User: The target is an ACT domain-containing protein from Alphaproteobacteria: MLTMLRAEGRVPQSATRVFPTVQTACFSVTADADPGMLSRVLGPVAKRGLVIDRVNALREEGADPVLLIDMQVSGLDDQGRDIVAAVLSQTVGVRSVLVCDKHAGRAA

The starting design is a 92-residue minibinder: NLLKEMGIRVKKGKSEKDPEPAAPNAILLAPAKVIIGGKTLPAAAWFDPDRGRVRLVIYDAEIVESLSESQLRDLARSRRQLRRQGREALAQ

This is the structural model for those sequences.
Amino acid sequence: MLTMLRAEGRVPQSATRVFPTVQTACFSVTADADPGMLSRVLGPVAKRGLVIDRVNALREEGADPVLLIDMQVSGLDDQGRDIVAAVLSQTVGVRSVLVCDKHAGRAA
Amino acid sequence: NLLKEMGIRVKKGKSEKDPEPAAPNAILLAPAKVIIGGKTLPAAAWFDPDRGRVRLVIYDAEIVESLSESQLRDLARSRRQLRRQGREALAQ
Repeated sequence: MLTMLRAEGRVPQSATRVFPTVQTACFSVTADADPGMLSRVLGPVAKRGLVIDRVNALREEGADPVLLIDMQVSGLDDQGRDIVAAVLSQTVGVRSVLVCDKHAGRAA
Repeated sequence: NLLKEMGIRVKKGKSEKDPEPAAPNAILLAPAKVIIGGKTLPAAAWFDPDRGRVRLVIYDAEIVESLSESQLRDLARSRRQLRRQGREALAQ
């Protein structure tokens, strides 16, 4: 329900641009623990002209060492998110990509 | 039951309709997708308020059954990362 303030007819165009919250995609990447791996995983987002909100990388030691990379990226629409996920999944050394939308399932 | 030991739930079916909840009171946080071994698995992240944790559900049991043990371990790693991200989102 909109407030009565919108009924006055003096709302500037910028003030009426109440948009839904910005989409934030979360990518969880499992990859080989190779020296260049982190750069290859971060690249597809940078190529789209977006700044990563948050990145965390952890190298798991052991018999099967991996690099676990979590990225949060705002400003991707559904198509862009799916393209980045596909590019990541096709990157040599990437074993799996989980992608989800942080605000999916909310009305806003 | 390697998937069960890792806390990953698998639901039967490839339905395009509403996904079956992870638990009776679960709240859908996000649709998700897992890409592993050149295969795309439809998934969703759910918050289970009774357990206070995020659950990843995968909706294609046939593909999951075709995964190698190493691929299943990679999938479990993705679940751990999703749980951490979900708790951070819910804290705000």

Where do they meet?

Reply: The binder's first strand pairs with the target strand at Val97 and Val99. Its third helix lies across the target's sheet, from hydrophobic Leu68 and Leu98 to acidic Glu60 and Asp70. All structures and binding changes here are computed, not measured.

User: How does V34F with I36Q look for binding?

Reply: Poor; predicted binding deteriorates sharply. In the parent, the best design so far, these strand residues rest on target Leu98 and Ser96. The candidate has no reliable pose, so added bulk and added polarity both remain suspects.

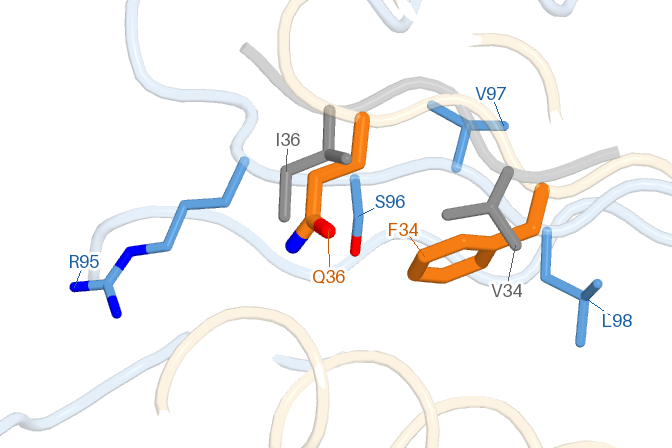
V34F and I36Q near target Ser96 and Leu98, with old side chains gray, new ones orange and target residues blue. Dashes in these pictures mark polar contacts in a single prediction; the description keeps to bonds found in a majority of the models.

User: Is A30V with V34A likely to hurt the interaction?

Reply: Yes, it likely does. Val30 reaches target Cys100 and Ala104 as well as Asp101, but the smaller Ala34 only grazes Leu98. The pose moves, and binder Ser78 loses its hydrogen bond to target Ser96.

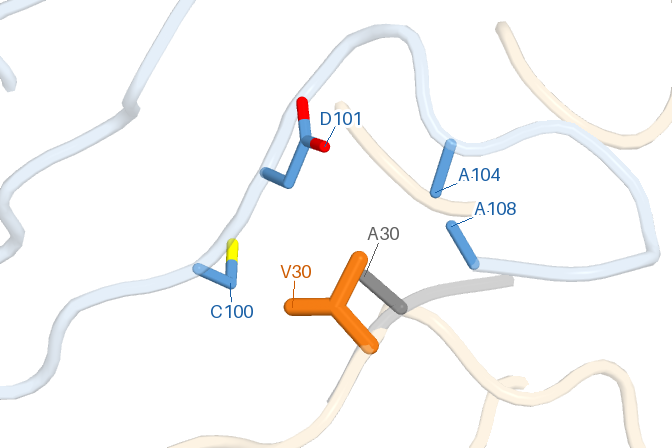
A30V beside target Cys100, Asp101 and Ala104.

User: My colleague thinks I36F with E88Q binds more poorly than the parent. Is that true?

Reply: Yes, much more poorly in the prediction, with no dependable pose. Phenylalanine may crowd the strand at target Ser96, while neutral glutamine cannot keep Glu88's salt bridge to target Arg54.

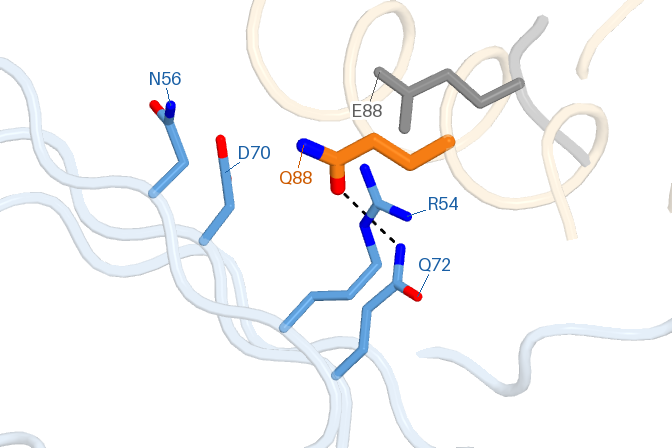
E88Q near target Arg54.

User: Would L82A be a gain or a loss?

Reply: Neither, as modelled. Helix residue Leu82 leans on target Leu98, whereas alanine just brushes Ser28, so that hydrophobic contact seems dispensable here.

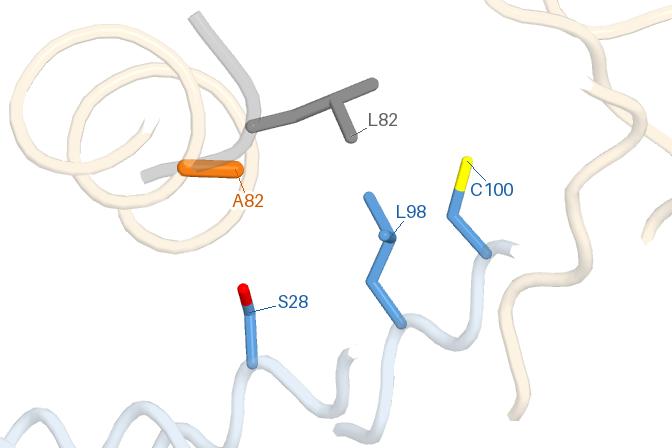
L82A near target Ser28 and Leu98.

User: Report the expected outcome of K33W with I36T.

Reply: Likely greatly impaired, without a credible pose. Tryptophan cannot form Lys33's salt bridge to target Asp82, and threonine offers Ser96 less hydrophobic surface. Every candidate replacing Ile36 has lost its pose, though always with a second substitution.

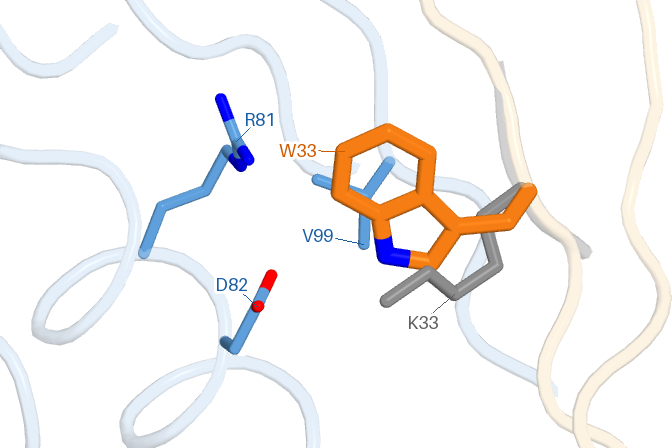
K33W near target Asp82 and Val99.

User: How does D74L with S78G look?

Reply: Poor; computed binding deteriorates, and no pose is trustworthy. These helix substitutions remove a salt bridge to target Arg95 and a hydrogen bond to Ser96. Glycine may also loosen the helix.

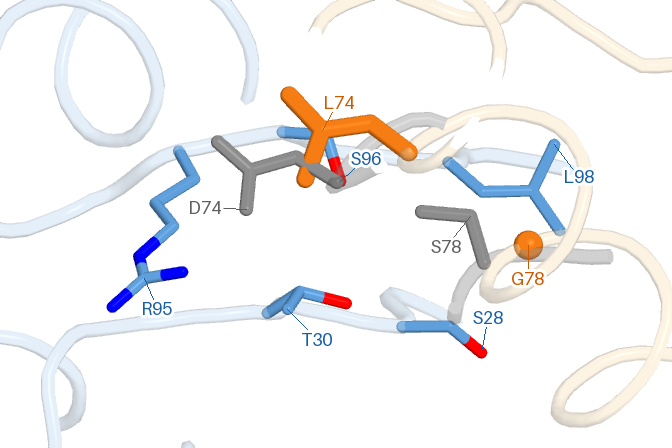
D74L and S78G near target Arg95, Ser96 and Leu98.

User: Is K33S with Q81R likely to hurt?

Reply: No, it should help greatly, and this candidate becomes the parent. Gln81 merely lies against target Ser28, Leu68 and Asp70. In a shifted pose, the longer, positive Arg81 forms a salt bridge with Asp70 and hydrogen bonds to target Thr30 and the backbone of Val29 and Ile69. Ser33 gives up the bridge to target Asp82 but keeps the backbone pairing with Val99. Arginine is the plausible driver, though it is not tried alone.

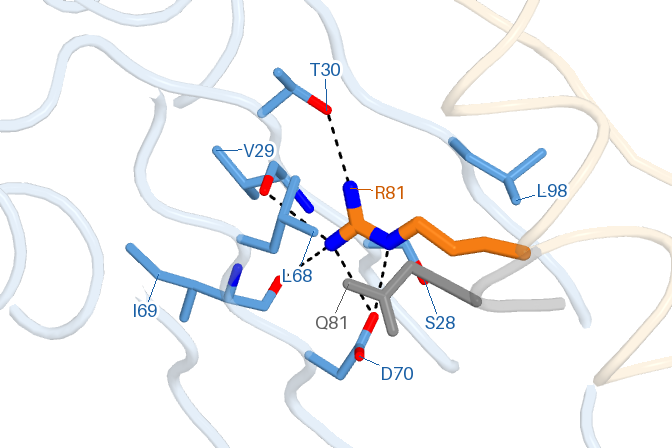
Q81R among target Val29, Thr30, Ile69 and Asp70.

User: Is my colleague right that A30V with R77Q weakens binding?

Reply: Yes, predicted binding falls steeply, with no convincing pose. Ala30 has no steady contact in this parent, but helix residue Arg77 bridges target Glu60 and Asp64. Losing that positive charge is the likelier cause.

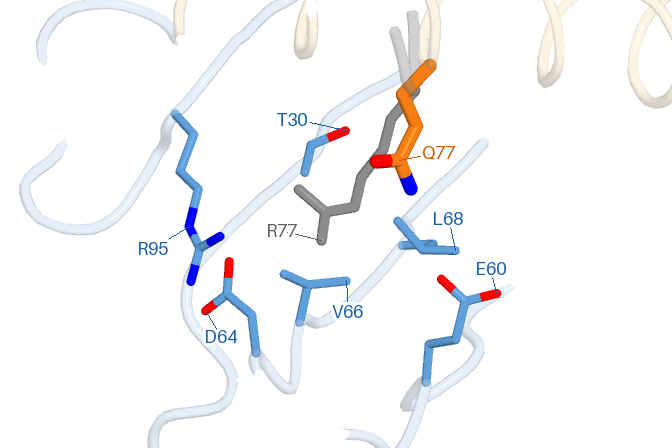
R77Q near target Glu60 and Asp64.

User: Would R77K with L82M be a gain or a loss?

Reply: A large predicted loss. Lysine keeps the bridge to target Glu60 but loses Asp64, while Met82 adds Cys100 to its Leu98 contact and the pose shifts. Charge alone may not replace arginine's broad, forked tip.

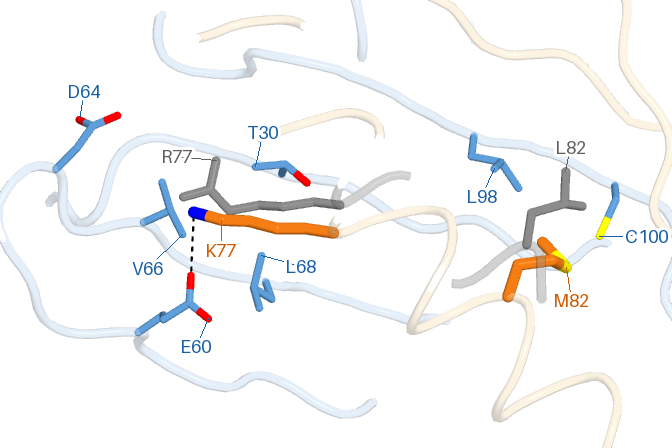
R77K and L82M near target Glu60, Asp64, Leu98 and Cys100.

User: Report the expected outcome of I35K, S78A and Q85L together.

Reply: Likely heavily impaired. Lys35 retains the backbone pairing with target Val97 but brings a charge to Ile35's seat against Ala85 and Ser89. Ala78 swaps a hydrogen bond to target Ser96 for contact with Leu98, and Leu85 trades target Cys100 for Lys102. The pose moves, and no single cause stands out.

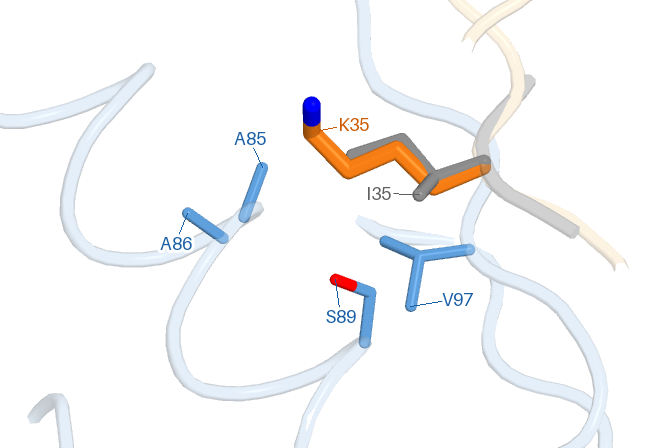
I35K beside target Ala85, Ala86, Ser89 and Val97.

User: How does A30M look?

Reply: Promising: predicted binding improves, making this the parent. With a shift in pose, methionine reaches from the strand to target Cys100, where alanine has no steady contact. Its long, flexible, nonpolar side chain probably suits that sulfur-bearing neighbor.

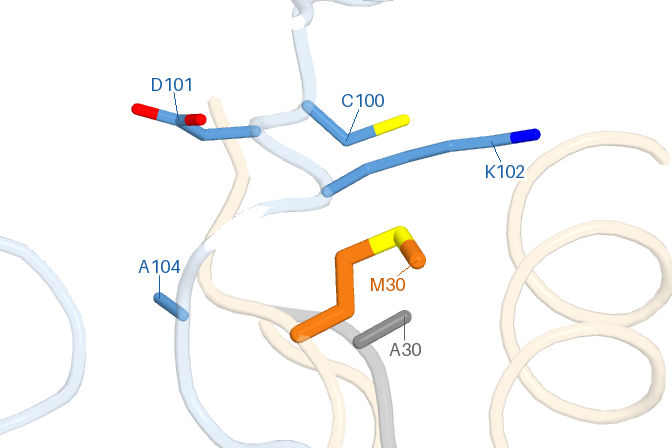
A30M near target Cys100 and Lys102.

User: Is Q85L alone likely to hurt?

Reply: Yes, it likely hurts a great deal. Gln85, on the helix, touches target Cys26 and Cys100; leucine touches Cys26 and Lys102. The binder repositions and Arg81 loses its hydrogen bonds to target Val29 and Thr30, which may explain the drop.

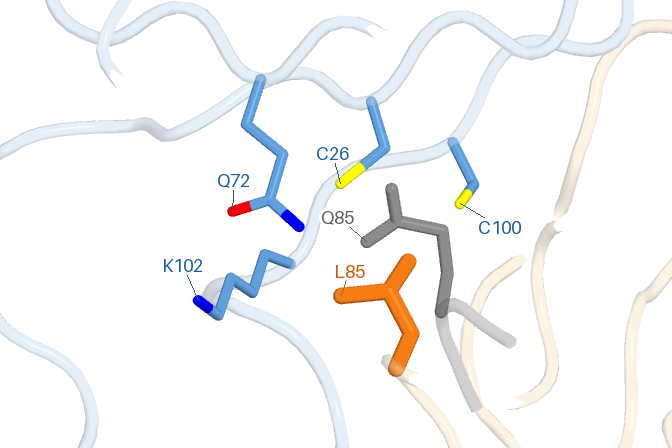
Q85L near target Cys26, Cys100 and Lys102, with the old binder laid onto the new pose.

User: My colleague expects weaker binding from R9I, K14A and Q85L together. Is that so?

Reply: No, modelled binding is comparable. Loop positions 9 and 14 have no lasting target contact before or after, and Leu85 keeps only target Cys26. This time Arg81 holds its bonds, though the contacts do not show why.

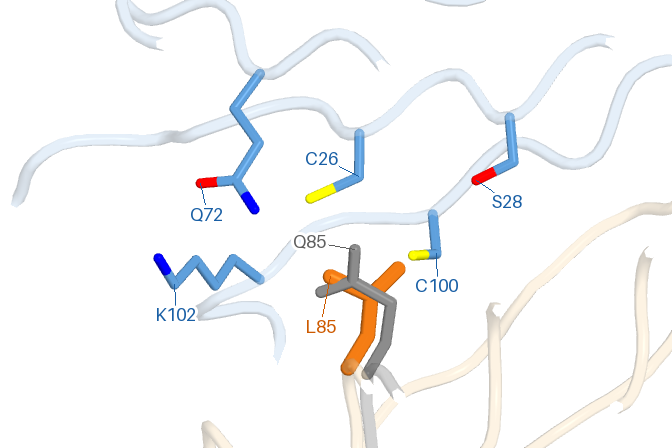
Q85L near target Cys26 and Cys100.

User: Would G86A be a gain or a loss?

Reply: Neither is predicted, although the pose shifts. Alanine generally suits a helix better than glycine, but neither engages the target here.

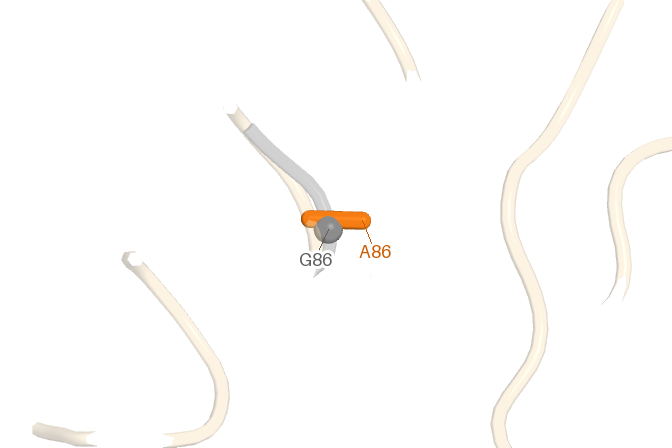
G86A, with no target residue close enough to draw.

User: Report the expected outcome of P21R with Q85L.

Reply: Likely far weaker than the parent. Loop position 21 stays off the interface, and Leu85 again gives up target Cys100. The pose moves, and Arg81 loses target Ser28 and Thr30, echoing Q85L alone.

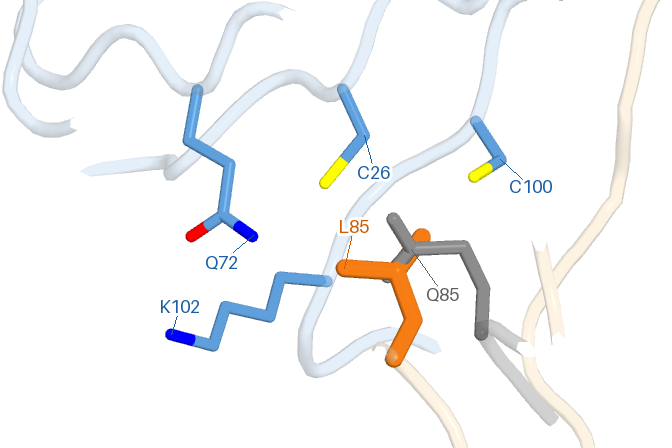
Q85L near target Cys26 and Lys102.

User: How do A26V, L28W and R81S look together?

Reply: Poor; predicted binding deteriorates badly. Loop position 26 remains uninvolved, while Trp28 finds a new contact with target His103. In the altered pose, little Ser81 hydrogen bonds to target Ser28 and Asp70 but lacks arginine's salt bridge and reach to the backbone, probably the main cost.

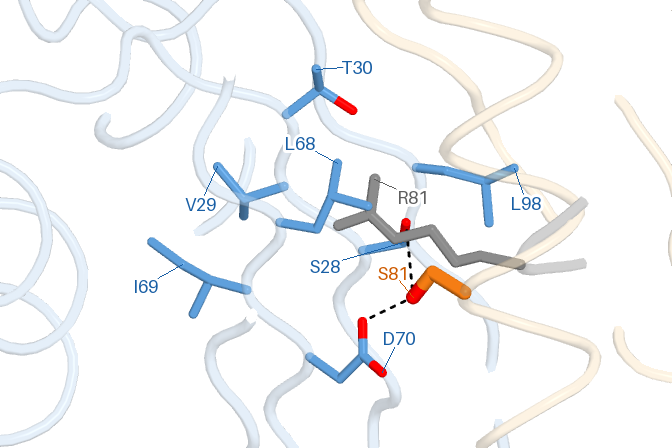
R81S near target Ser28, Ile69 and Asp70.

User: Are R79F, Q85L and G86A together likely to hurt?

Reply: No, they should actually help, and all carry into the new parent. Phe79 skims target Leu98, where Arg79 has no steady contact; Leu85 keeps Cys26, and Ala86 stays clear. Binder Leu29 gains a backbone hydrogen bond with target Gly105, while Arg80 loses its bridge to target Glu60 and Arg81 its bond to Ile69. Neither Q85L nor G86A helps alone, suggesting that Phe79 or the combination matters.

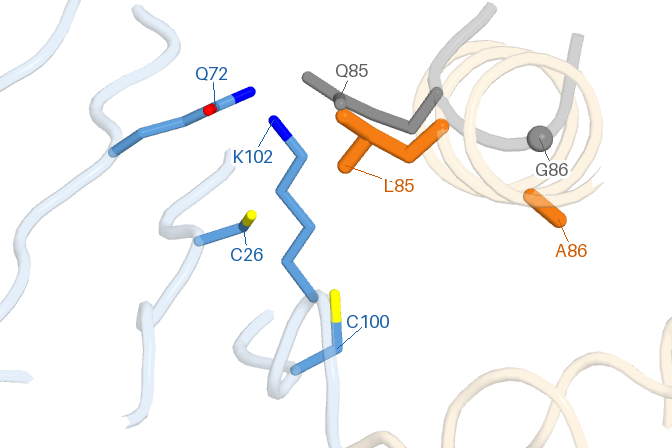
Q85L and G86A, with target Cys26 and Cys100.

User: Does L90V bind more poorly, as my colleague thinks?

Reply: No, expected binding is comparable. Neither side chain at this helix position holds the target. Binder Ala32 regains target Cys100, while Leu29 loses its bond to Gly105.

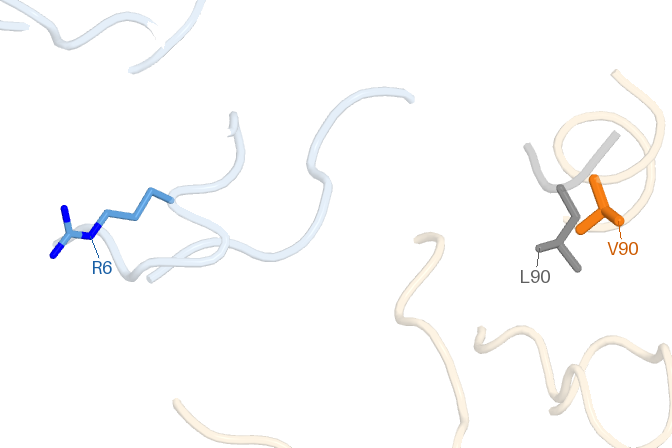
L90V near target Arg6.

User: Would L28F with P31E be a gain or a loss?

Reply: Neither, by prediction. Leu28 grazes target Gly105, whereas Phe28 meets Val11, Pro12 and Ala15. Pro31 touches target Ala104, whereas Glu31 meets Leu2, Leu5 and Val11 and forms a salt bridge with Arg6. Binder Leu29 loses its bond to target Gly105, and the new contacts bring no evident net benefit.

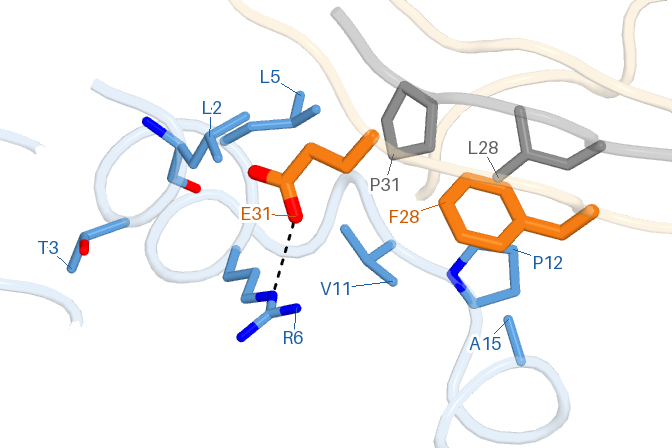
L28F and P31E near target Leu5, Arg6, Val11 and Pro12.

User: Which design comes out best?

Reply: The one carrying A30M, K33S, R79F, Q81R, Q85L and G86A, which has a confidently modelled interface and is predicted to bind far better than the start: NLLKEMGIRVKKGKSEKDPEPAAPNAILLMPASVIIGGKTLPAAAWFDPDRGRVRLVIYDAEIVESLSESQLRDLARSFRRLRRLAREALAQ

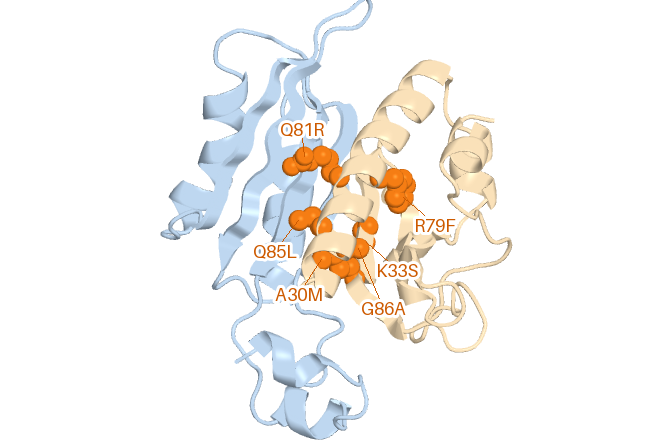
The final complex, with the target pale blue, the binder pale orange and side chains that differ from the start as orange spheres.

User: What does this target want from a binder?

Reply: The predictions favor a strand whose backbone pairs with target Val99 and Val97 through binder positions 33 and 35. Serine suffices at 33, while Met30, Val34, Ile35 and Ile36 supply nonpolar packing.

On the helix, they favor Arg77 facing target Glu60 and Asp64, Arg81 facing Asp70, and Asp74 facing Arg95. Position 82 tolerates alanine, at least in the starting design. Leu85 depends on context, and is favored only alongside Phe79 and Ala86.

Candidates that replace either of those arginines, Asp74 or the branched residues at 34 to 36 all fare worse in the predictions. Those results come from combined substitutions, so they argue for caution at these positions without proving any one essential.